# Shaping a nanobody interface against peptidyl-tRNA hydrolase

The target, a eukaryotic peptidyl-tRNA hydrolase: MRRVDASASAPASTKTTDDELYQFIVLRKDLGRALRWPLGALAAQCAHAAVSAVWTYADREDTREYCSKENMANMRKVVLEIKNESQLTALSEKLKGDGIEHALWREQPEDVVTCLATRPYRRSVVGGYFKKCNLAKDVFGAAKEGDSS

The starting nanobody: EVQLLESGGGEVQPGGSLRLSCAASGFPFSLILMSWYRQAPGKQREWVSTINKYGTIDYAESVKGRFTISRDNAKNTLYLQMSSLRAEDTAVYYCAKASLSYTDSDSEEDIPDYWGQGTLVTVKP

Predicted starting complex, target first:
């Protein structure tokens, strides 16, 4: 039972939104738009990746603070989208090469990577890696070719 | 060694019915989004219907209420039940499969990665 009483160096009370702890979650856009996965399946991918990242890196100081009782009502996340598995894998390799800790979720039985989540990081530390990703806003996507919905 | 083999085409009177089948092999059929397309003489190939592993079904507006897509995962077979057929439904009908994932192509209209040879449906004028 190891609690660090690091609140002696509590985060700056002045609001700088750039230094808050986030998980960055990146979901494949093609799962919903091309393959028509339902909302529940897409949400589960994000949950898998996020939980995996937190648990894998549970001993990191940022993870402990992110999961602390003081932060339990916040646990900020941003959910972004990326075009396909190839692009998600390329992003993961870049993060890995730069030492940015994250989890890739591989979904069974399809055996494909679906989602990536960082462990908790200060936004200023890792935000630049995600500048080219859009917020995930179209979880059902337009049906391909001729759908008018 | 992907194979998609369509059958069930033929001639039919207006208002008639046909059932198309597509026997699939060489891929994990039950996980794959499957589609029907058709190509009328002198026209571009057009999308008709899709069904994914969750049973999510979409239809082109021109066939809604008349066509029913279904799949039998135990038999690796895709179906298209066509009813109330019209002359404008005359076309070669193609079974198609999607990929589980797409490459770094930037197409929002992700096309099938494999097509069958097609089966001809002729609705008499």
């Amino acid at each position: 039972m190891r609690r660090v009483d690091a609140s002696a160096s509590a985060p700056a009370s002045t609001k700088t939104t750039d230094d808050e702890l986030y998980q960055f979650i990146v979901l494949r856009k093609d799962l919903g738009r091309a393959l028509r996965w339902p909302l529940g399946a897409l949400a589960a991918q994000c949950a898998h990746a996020a939980v995996s990242a937190v648990w894998t890196y549970a001993d990191r100081e940022d993870t402990r603070e992110y999961c602390s009782k003081e932060n339990m009502a916040n646990m900020r996340k941003v959910v972004l989208e990326i075009k396909n598995e190839s692009q998600l894998t390329a992003l993961s390799e870049k993060l890995k090469g730069d030492g940015i800790e994250h989890a890739l979720w591989r979904e069974q039985p399809e055996d494909v990577v679906t989602c990536l989540a960082t462990r908790p990081y200060r936004r200023s530390v890792v935000g630049g890696y995600f500048k080219k990703c859009n917020l995930a806003k179209d979880v059902f996507g337009a049906a391909k070719e001729g759908d008018s919905s | 060694e992907v194979q998609l083999l369509e059958s069930g085409g033929g001639e039919v009177q207006p208002g008639g019915s046909l059932r198309l089948s597509c026997a699939a092999s060489g891929f994990p059929f039950s996980l794959i989004l499957m589609s029907w397309y058709r190509q009328a003489p002198g026209k571009q190939r057009e999308w008709v219907s899709t069904i994914n592993k969750y049973g999510t079904i979409d239809y082109a507006e021109s066939v809604k209420g008349r066509f029913t897509i279904s799949r039998d995962n135990a038999k690796n077979t895709l179906y298209l039940q066509m009813s109330s057929l019209r002359a404008e439904d005359t076309a070669v009908y193609y079974c198609a499969k999607a990929s589980l994932s797409y490459t770094d192509s930037d197409s929002e209209e992700d096309i099938p990665d494999y097509w069958g040879q097609g089966t001809l449906v002729t609705v008499k004028p």

The site had a largely nonpolar patch at target Leu35, Trp37, Pro38 and Ala41, with charges at Arg36 and Glu110. The nanobody's CDR1 and CDR2 loops covered this region, while CDR3 ran along the target's polar stretch from Lys83 to Gln87. Numbering is sequential along each chain, not by an antibody scheme, and all changes were in the nanobody. The structures and binding outcomes are predictions, with no experimental measurements behind them.

## CDR2 and the polar side of CDR3

The first mutant was T56E+E109Y. Thr56 had rested against target Arg36, and Glu109 had grazed target Glu145. The pair was predicted to diminish binding, so the starting design remained the running best. No reliable pose emerged to explain why, although a glutamate beside an arginine might seem attractive.

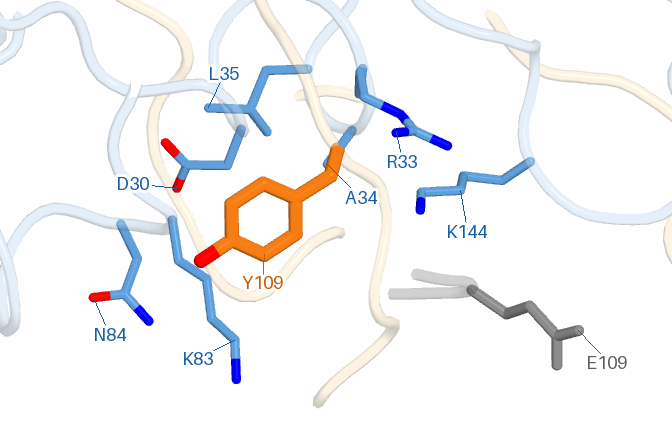
E109Y overlaid on the earlier pose near target Arg33, Ala34 and Lys144, with the old side chain gray, the new one orange and target residues blue. Throughout, dashed lines are the polar contacts of just the one model drawn; some don't hold up in repeat predictions, and the text doesn't count them.

In S101H+D104W, Ser101 had hydrogen-bonded to target Glu85, and Asp104 to target Lys83 and Gln87. The calculation disfavored the mutant and could not place it with confidence. Two rings may have been too bulky where small polar residues had fitted.

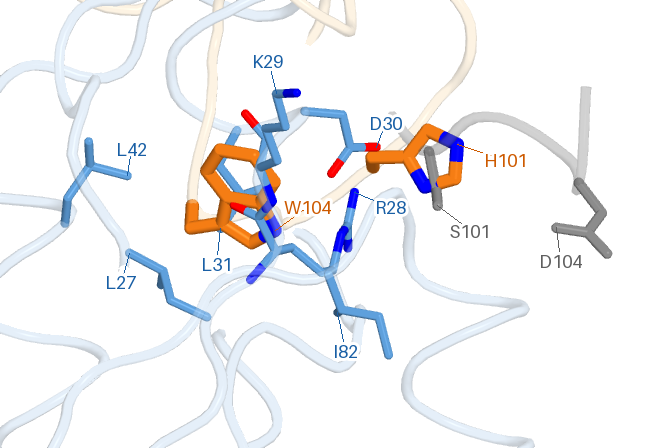
S101H+D104W overlaid on the earlier pose, with target Arg28, Asp30 and Ile82.

Y54F+Y102V replaced two tyrosines. Tyr54 had lain against target Trp37, Pro38 and Ala41, while Tyr102 had contacted target Asp30, Ala34 and Leu35, its backbone bonding to Asn84. This mutant was predicted to boost binding greatly and became the running best. Phe54 kept the same partners. Val102 kept its backbone bond and added one to target Asp30, while binder Ser101 switched from the side chain of target Glu85 to its backbone. A smaller residue may have let CDR3 settle more closely, but neither change was tested alone.

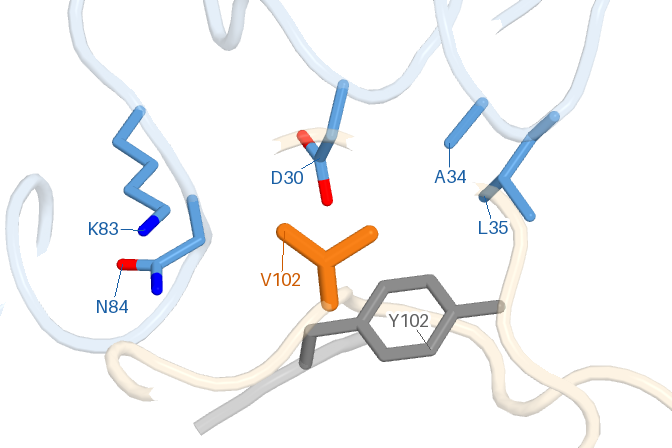
Y102V with target Asp30, Ala34, Leu35, Lys83 and Asn84.

Next came S99Y+L100R. Ser99 had brushed target Leu35, and Leu100 had nestled against target Glu110 and Val112 while making a backbone hydrogen bond to Arg28. The result was expected to be a much weaker binder, and its pose was uncertain. Crowding, or a new positive charge near target Arg28, could have been responsible.

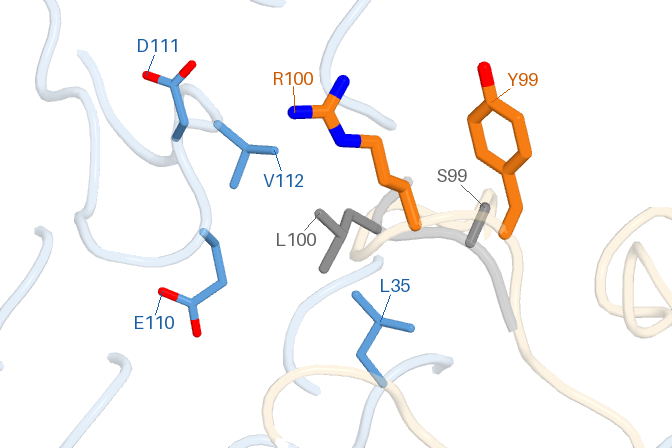
S99Y+L100R overlaid on the earlier pose, with target Leu35, Glu110 and Val112.

T56V+P112N altered Thr56, now only skimming target Arg36, and Pro112, which had no lasting target contact. The pair was predicted to be advantageous and was carried into the running best. Val56 lightly touched target Arg36 and Pro38, and Asn112 found no steady partner. Valine may have suited the edge of the nonpolar patch, though such faint contacts hardly explain the gain.

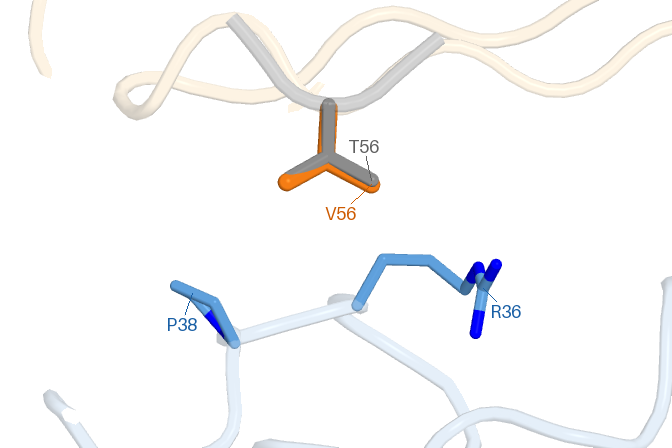
T56V beside target Arg36 and Pro38.

## The CDR3 backbone and target Lys83

V102L+S105Q changed two residues that bonded through their backbones, Val102 to target Asp30 and Asn84, and Ser105 to target Lys83. It was expected to hurt binding. Leu102 lay against target Leu35 instead, Gln105 had no steady partner, and those bonds disappeared, as did the one between binder Leu100 and target Arg28. The longer side chains probably displaced the loop, which is how a side-chain change can break backbone bonds.

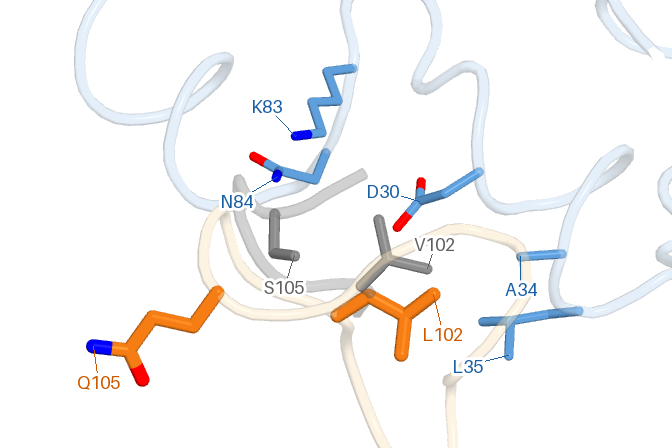
V102L+S105Q with target Asp30, Leu35, Lys83 and Asn84.

Before D106P+I111T, Asp106 had formed a salt bridge with target Lys83, and Ile111 had just reached target Ala34. A weaker binder was predicted. Pro106 made no persistent contact, while Thr111 only grazed target Ala34 and Leu35. Losing the charge pair was a likely cost, and proline may also have constrained the loop.

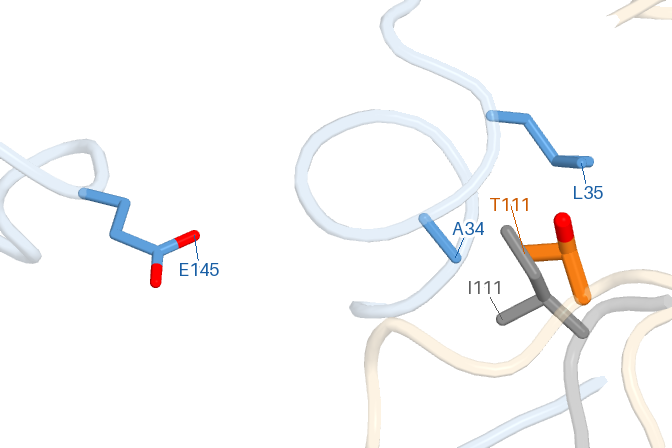
I111T near target Ala34, Leu35 and Glu145.

## Nonpolar contacts across the loops

L31S+F54Y involved Leu31, which had leaned on target Pro109 and Glu110, and Phe54, which had covered target Trp37, Pro38 and Ala41. The calculation strongly disfavored it. Ser31 retained only the Glu110 contact, whereas Tyr54 kept the ring's partners. Binder Ser101 and Asp104 also lost hydrogen bonds to target Asp30 and Gln87, respectively. Uncovering target Pro109 plausibly mattered, so the restored hydroxyl could not be singled out.

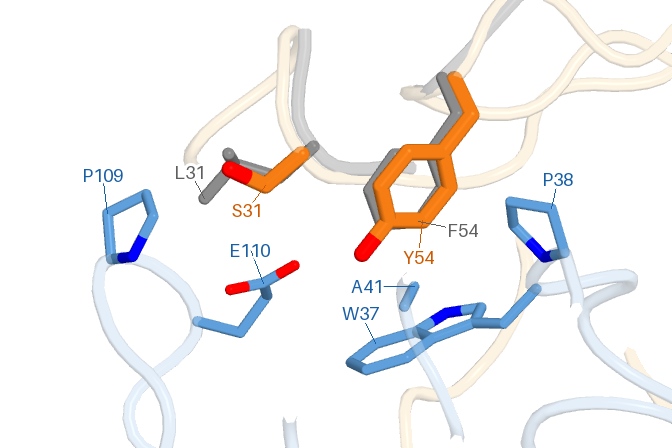
L31S+F54Y with target Trp37, Pro38, Ala41, Pro109 and Glu110.

In Y59D+V102I, Tyr59 had lacked a steady target contact, while Val102 had fitted against target Asp30 and Lys83 besides making its backbone bonds. The pair was predicted to be very damaging. Ile102 reached target Leu35 and lost its backbone bond to Asp30, and binder Leu100 and Ser101 lost hydrogen bonds too. As with leucine, one extra carbon may have shifted the loop, although Asp59 could have disturbed the nanobody itself.

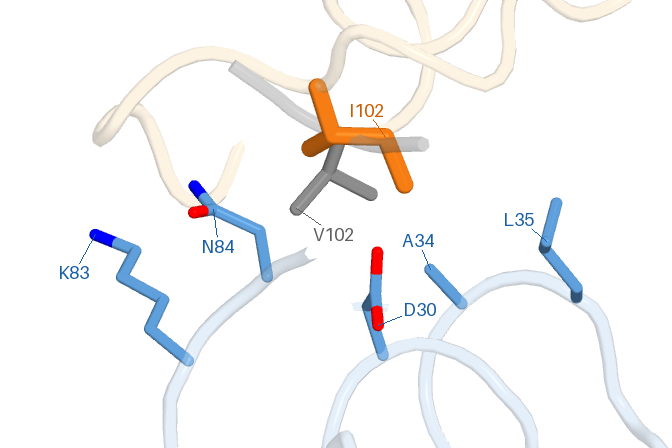
V102I among target Asp30, Leu35, Lys83 and Asn84.

L100V+I111E shortened Leu100, which had touched target Glu110 and Val112, and placed a charge at Ile111, on the fringe of target Ala34. Predicted binding diminished sharply. Val100 kept its backbone bond to target Arg28 and its contact with Val112 but no longer reached Glu110. Binder Glu111 pressed against target Ala34. Reduced packing and a carboxylate against a nonpolar residue were both plausible penalties.

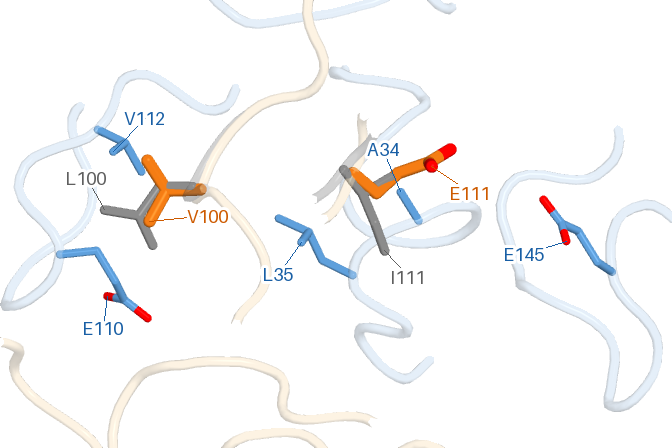
L100V+I111E with target Ala34, Glu110 and Val112.

## Around target Asp30 and Glu110

L33T+S101E replaced Leu33, which had sat against target Leu35, and Ser101, which had hydrogen-bonded to target Asp30 and the backbone of Glu85. This mutant was expected to be a far weaker binder. It had no dependable pose, but glutamate may have been repelled by target Asp30, and threonine offered less nonpolar surface than leucine.

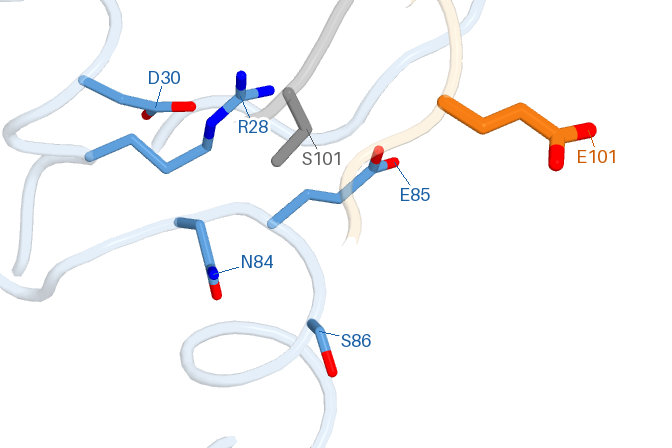
S101E overlaid on the earlier pose, with target Arg28, Asp30 and Glu85.

K53A+S101L changed the same serine along with Lys53, the salt-bridge partner of target Glu110. It was heavily disfavored by the calculation, which found no convincing placement. Alanine cannot pair with a charge, nor can leucine supply a hydroxyl, so polar anchors were probably lost in both loops.

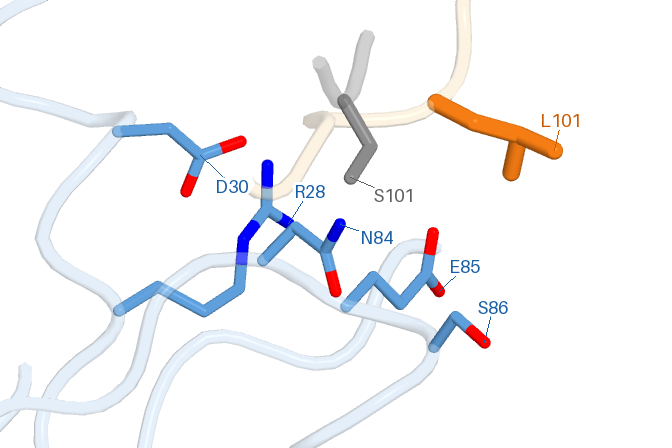
S101L overlaid on the earlier pose, with target Asp30, Asn84 and Glu85.

K53H+V56D put histidine opposite target Glu110 and aspartate where Val56 had brushed target Arg36 and Pro38. The changes were expected to hurt considerably, and the pose was again unresolved. Histidine, shorter than lysine and mostly neutral, probably could not sustain the salt bridge. Both mutants with an acid at position 56 had fared poorly, though each carried another change.

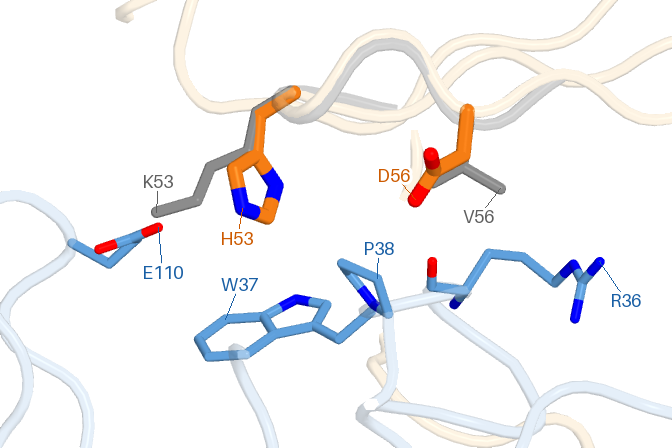
K53H+V56D overlaid on the earlier pose, with target Arg36, Pro38 and Glu110.

In V102E+E108V, Val102 had bonded to target Asp30 and Asn84. Glu108, originally paired with target Lys29 and Arg33, had no steady partner in the running best. The mutant was predicted to diminish binding. Its pose shifted, Glu102 lost steady contact, and binder Ser101 and Asp104 gave up hydrogen bonds, while Val108 scarcely reached target Ala143 and Lys144. Repulsion between Glu102 and target Asp30 was a reasonable explanation.

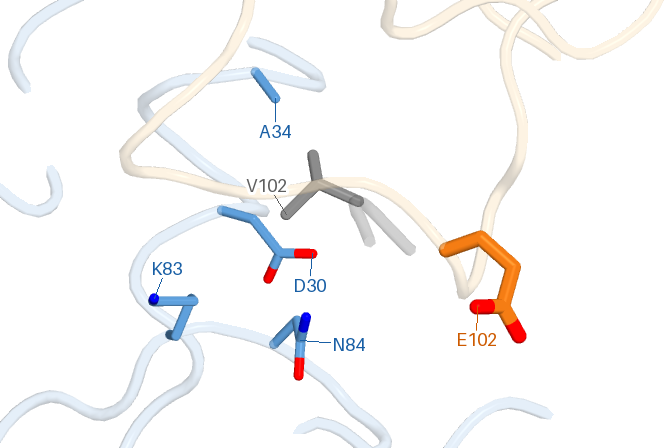
V102E with target Asp30, Ala34, Lys83 and Asn84.

## The Leu35 loop and the polar rim

L33I+Y59F exchanged Leu33, the neighbor of target Leu35, for its isomer and removed the hydroxyl from Tyr59, which had no stable target contact. The pair was predicted to be highly damaging, and no trustworthy pose remained. Isoleucine, like the earlier threonine, branches close to the backbone and may have fitted poorly, but an effect of Phe59 could not be excluded.

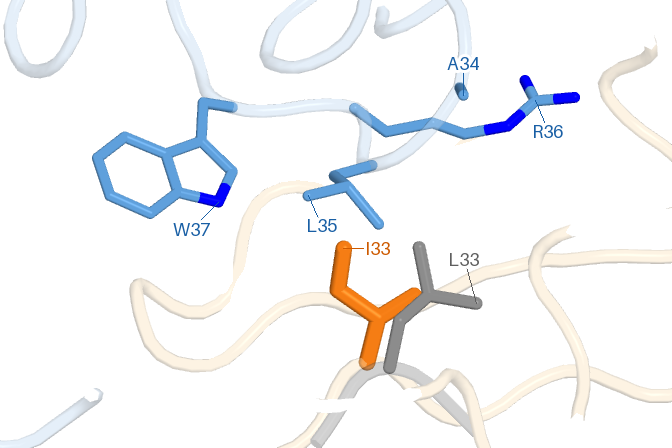
L33I near target Ala34, Leu35, Arg36 and Trp37.

N52S+E108V changed the unpartnered Glu108 together with Asn52, which had hydrogen-bonded to the backbone of target Leu35 and Arg36. A much weaker binder was expected. Ser52 only grazed those residues and Val108 found no steady contact, although binder Val56 now rested on target Arg36. Serine was probably too short to reproduce the asparagine's bonds.

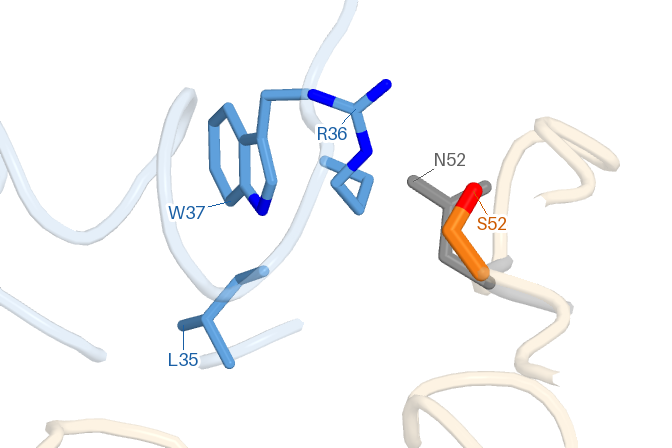
N52S beside target Leu35, Arg36 and Trp37.

D104L+E108Y altered Glu108 again, along with Asp104, which had bonded to target Asn84 and Gln87 and, through its backbone, to Lys83. The calculation disfavored this mutant. Tyr108 spread over target Lys29, Asp30, Ala34 and Ala143, but Leu104 merely skimmed target Lys83 and Asn84, and binder Ser101 lost its bond to target Asp30. The added packing apparently did not repay the lost hydrogen bonds.

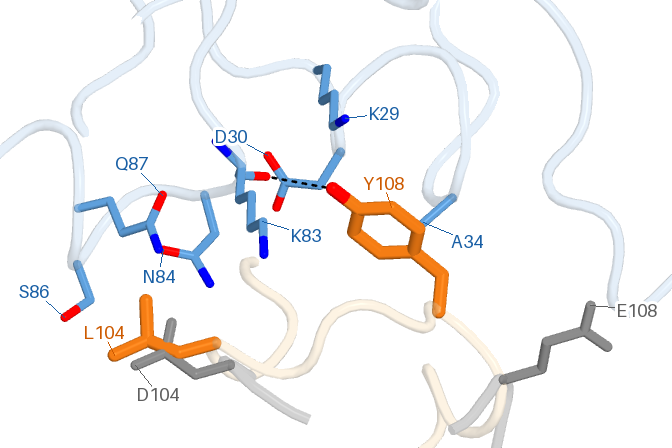
D104L+E108Y with target Lys29, Asp30, Ala34, Lys83, Asn84 and Gln87.

## The interface as a whole

The best design overall carried Y54F+T56V+Y102V+P112N. It was expected to be a much stronger binder than the start, and its interface was modelled with moderate confidence.

Its sequence: EVQLLESGGGEVQPGGSLRLSCAASGFPFSLILMSWYRQAPGKQREWVSTINKFGVIDYAESVKGRFTISRDNAKNTLYLQMSSLRAEDTAVYYCAKASLSVTDSDSEEDINDYWGQGTLVTVKP

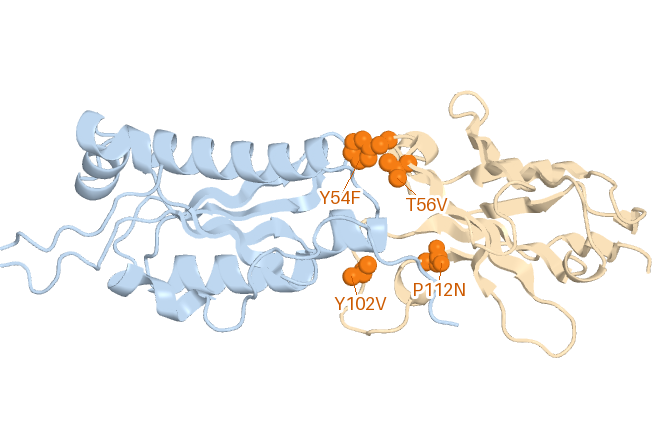
The final complex, with the target pale blue, the nanobody pale orange and side chains that differ from the start as orange spheres.

In CDR1 and CDR2, the predictions favored nonpolar cover: Leu31 on target Pro109, Leu33 on target Leu35, and Phe54 on target Trp37, Pro38 and Ala41, with Val56 at the edge. They also favored polar side chains with enough reach, namely Asn52 for the backbone of target Leu35 and Arg36, and a positive Lys53 for target Glu110. Binder Asp58 paired with target Arg36 but was never varied.

In CDR3, they favored a backbone held close to target Arg28, Asp30, Lys83 and Asn84. That arrangement went with leucine at binder position 100, a small hydrogen-bonding serine at 101, a compact valine at 102, and aspartates at 104 and 106 facing the target's polar stretch.

Because the changes came in pairs, each single-position preference remains an inference. Taken together, the predictions argued against bulk or negative charge at binder positions 101 and 102, acids at 56, shortening or rebranching the interface leucines, and trading hydrogen bonds or salt bridges for extra nonpolar surface.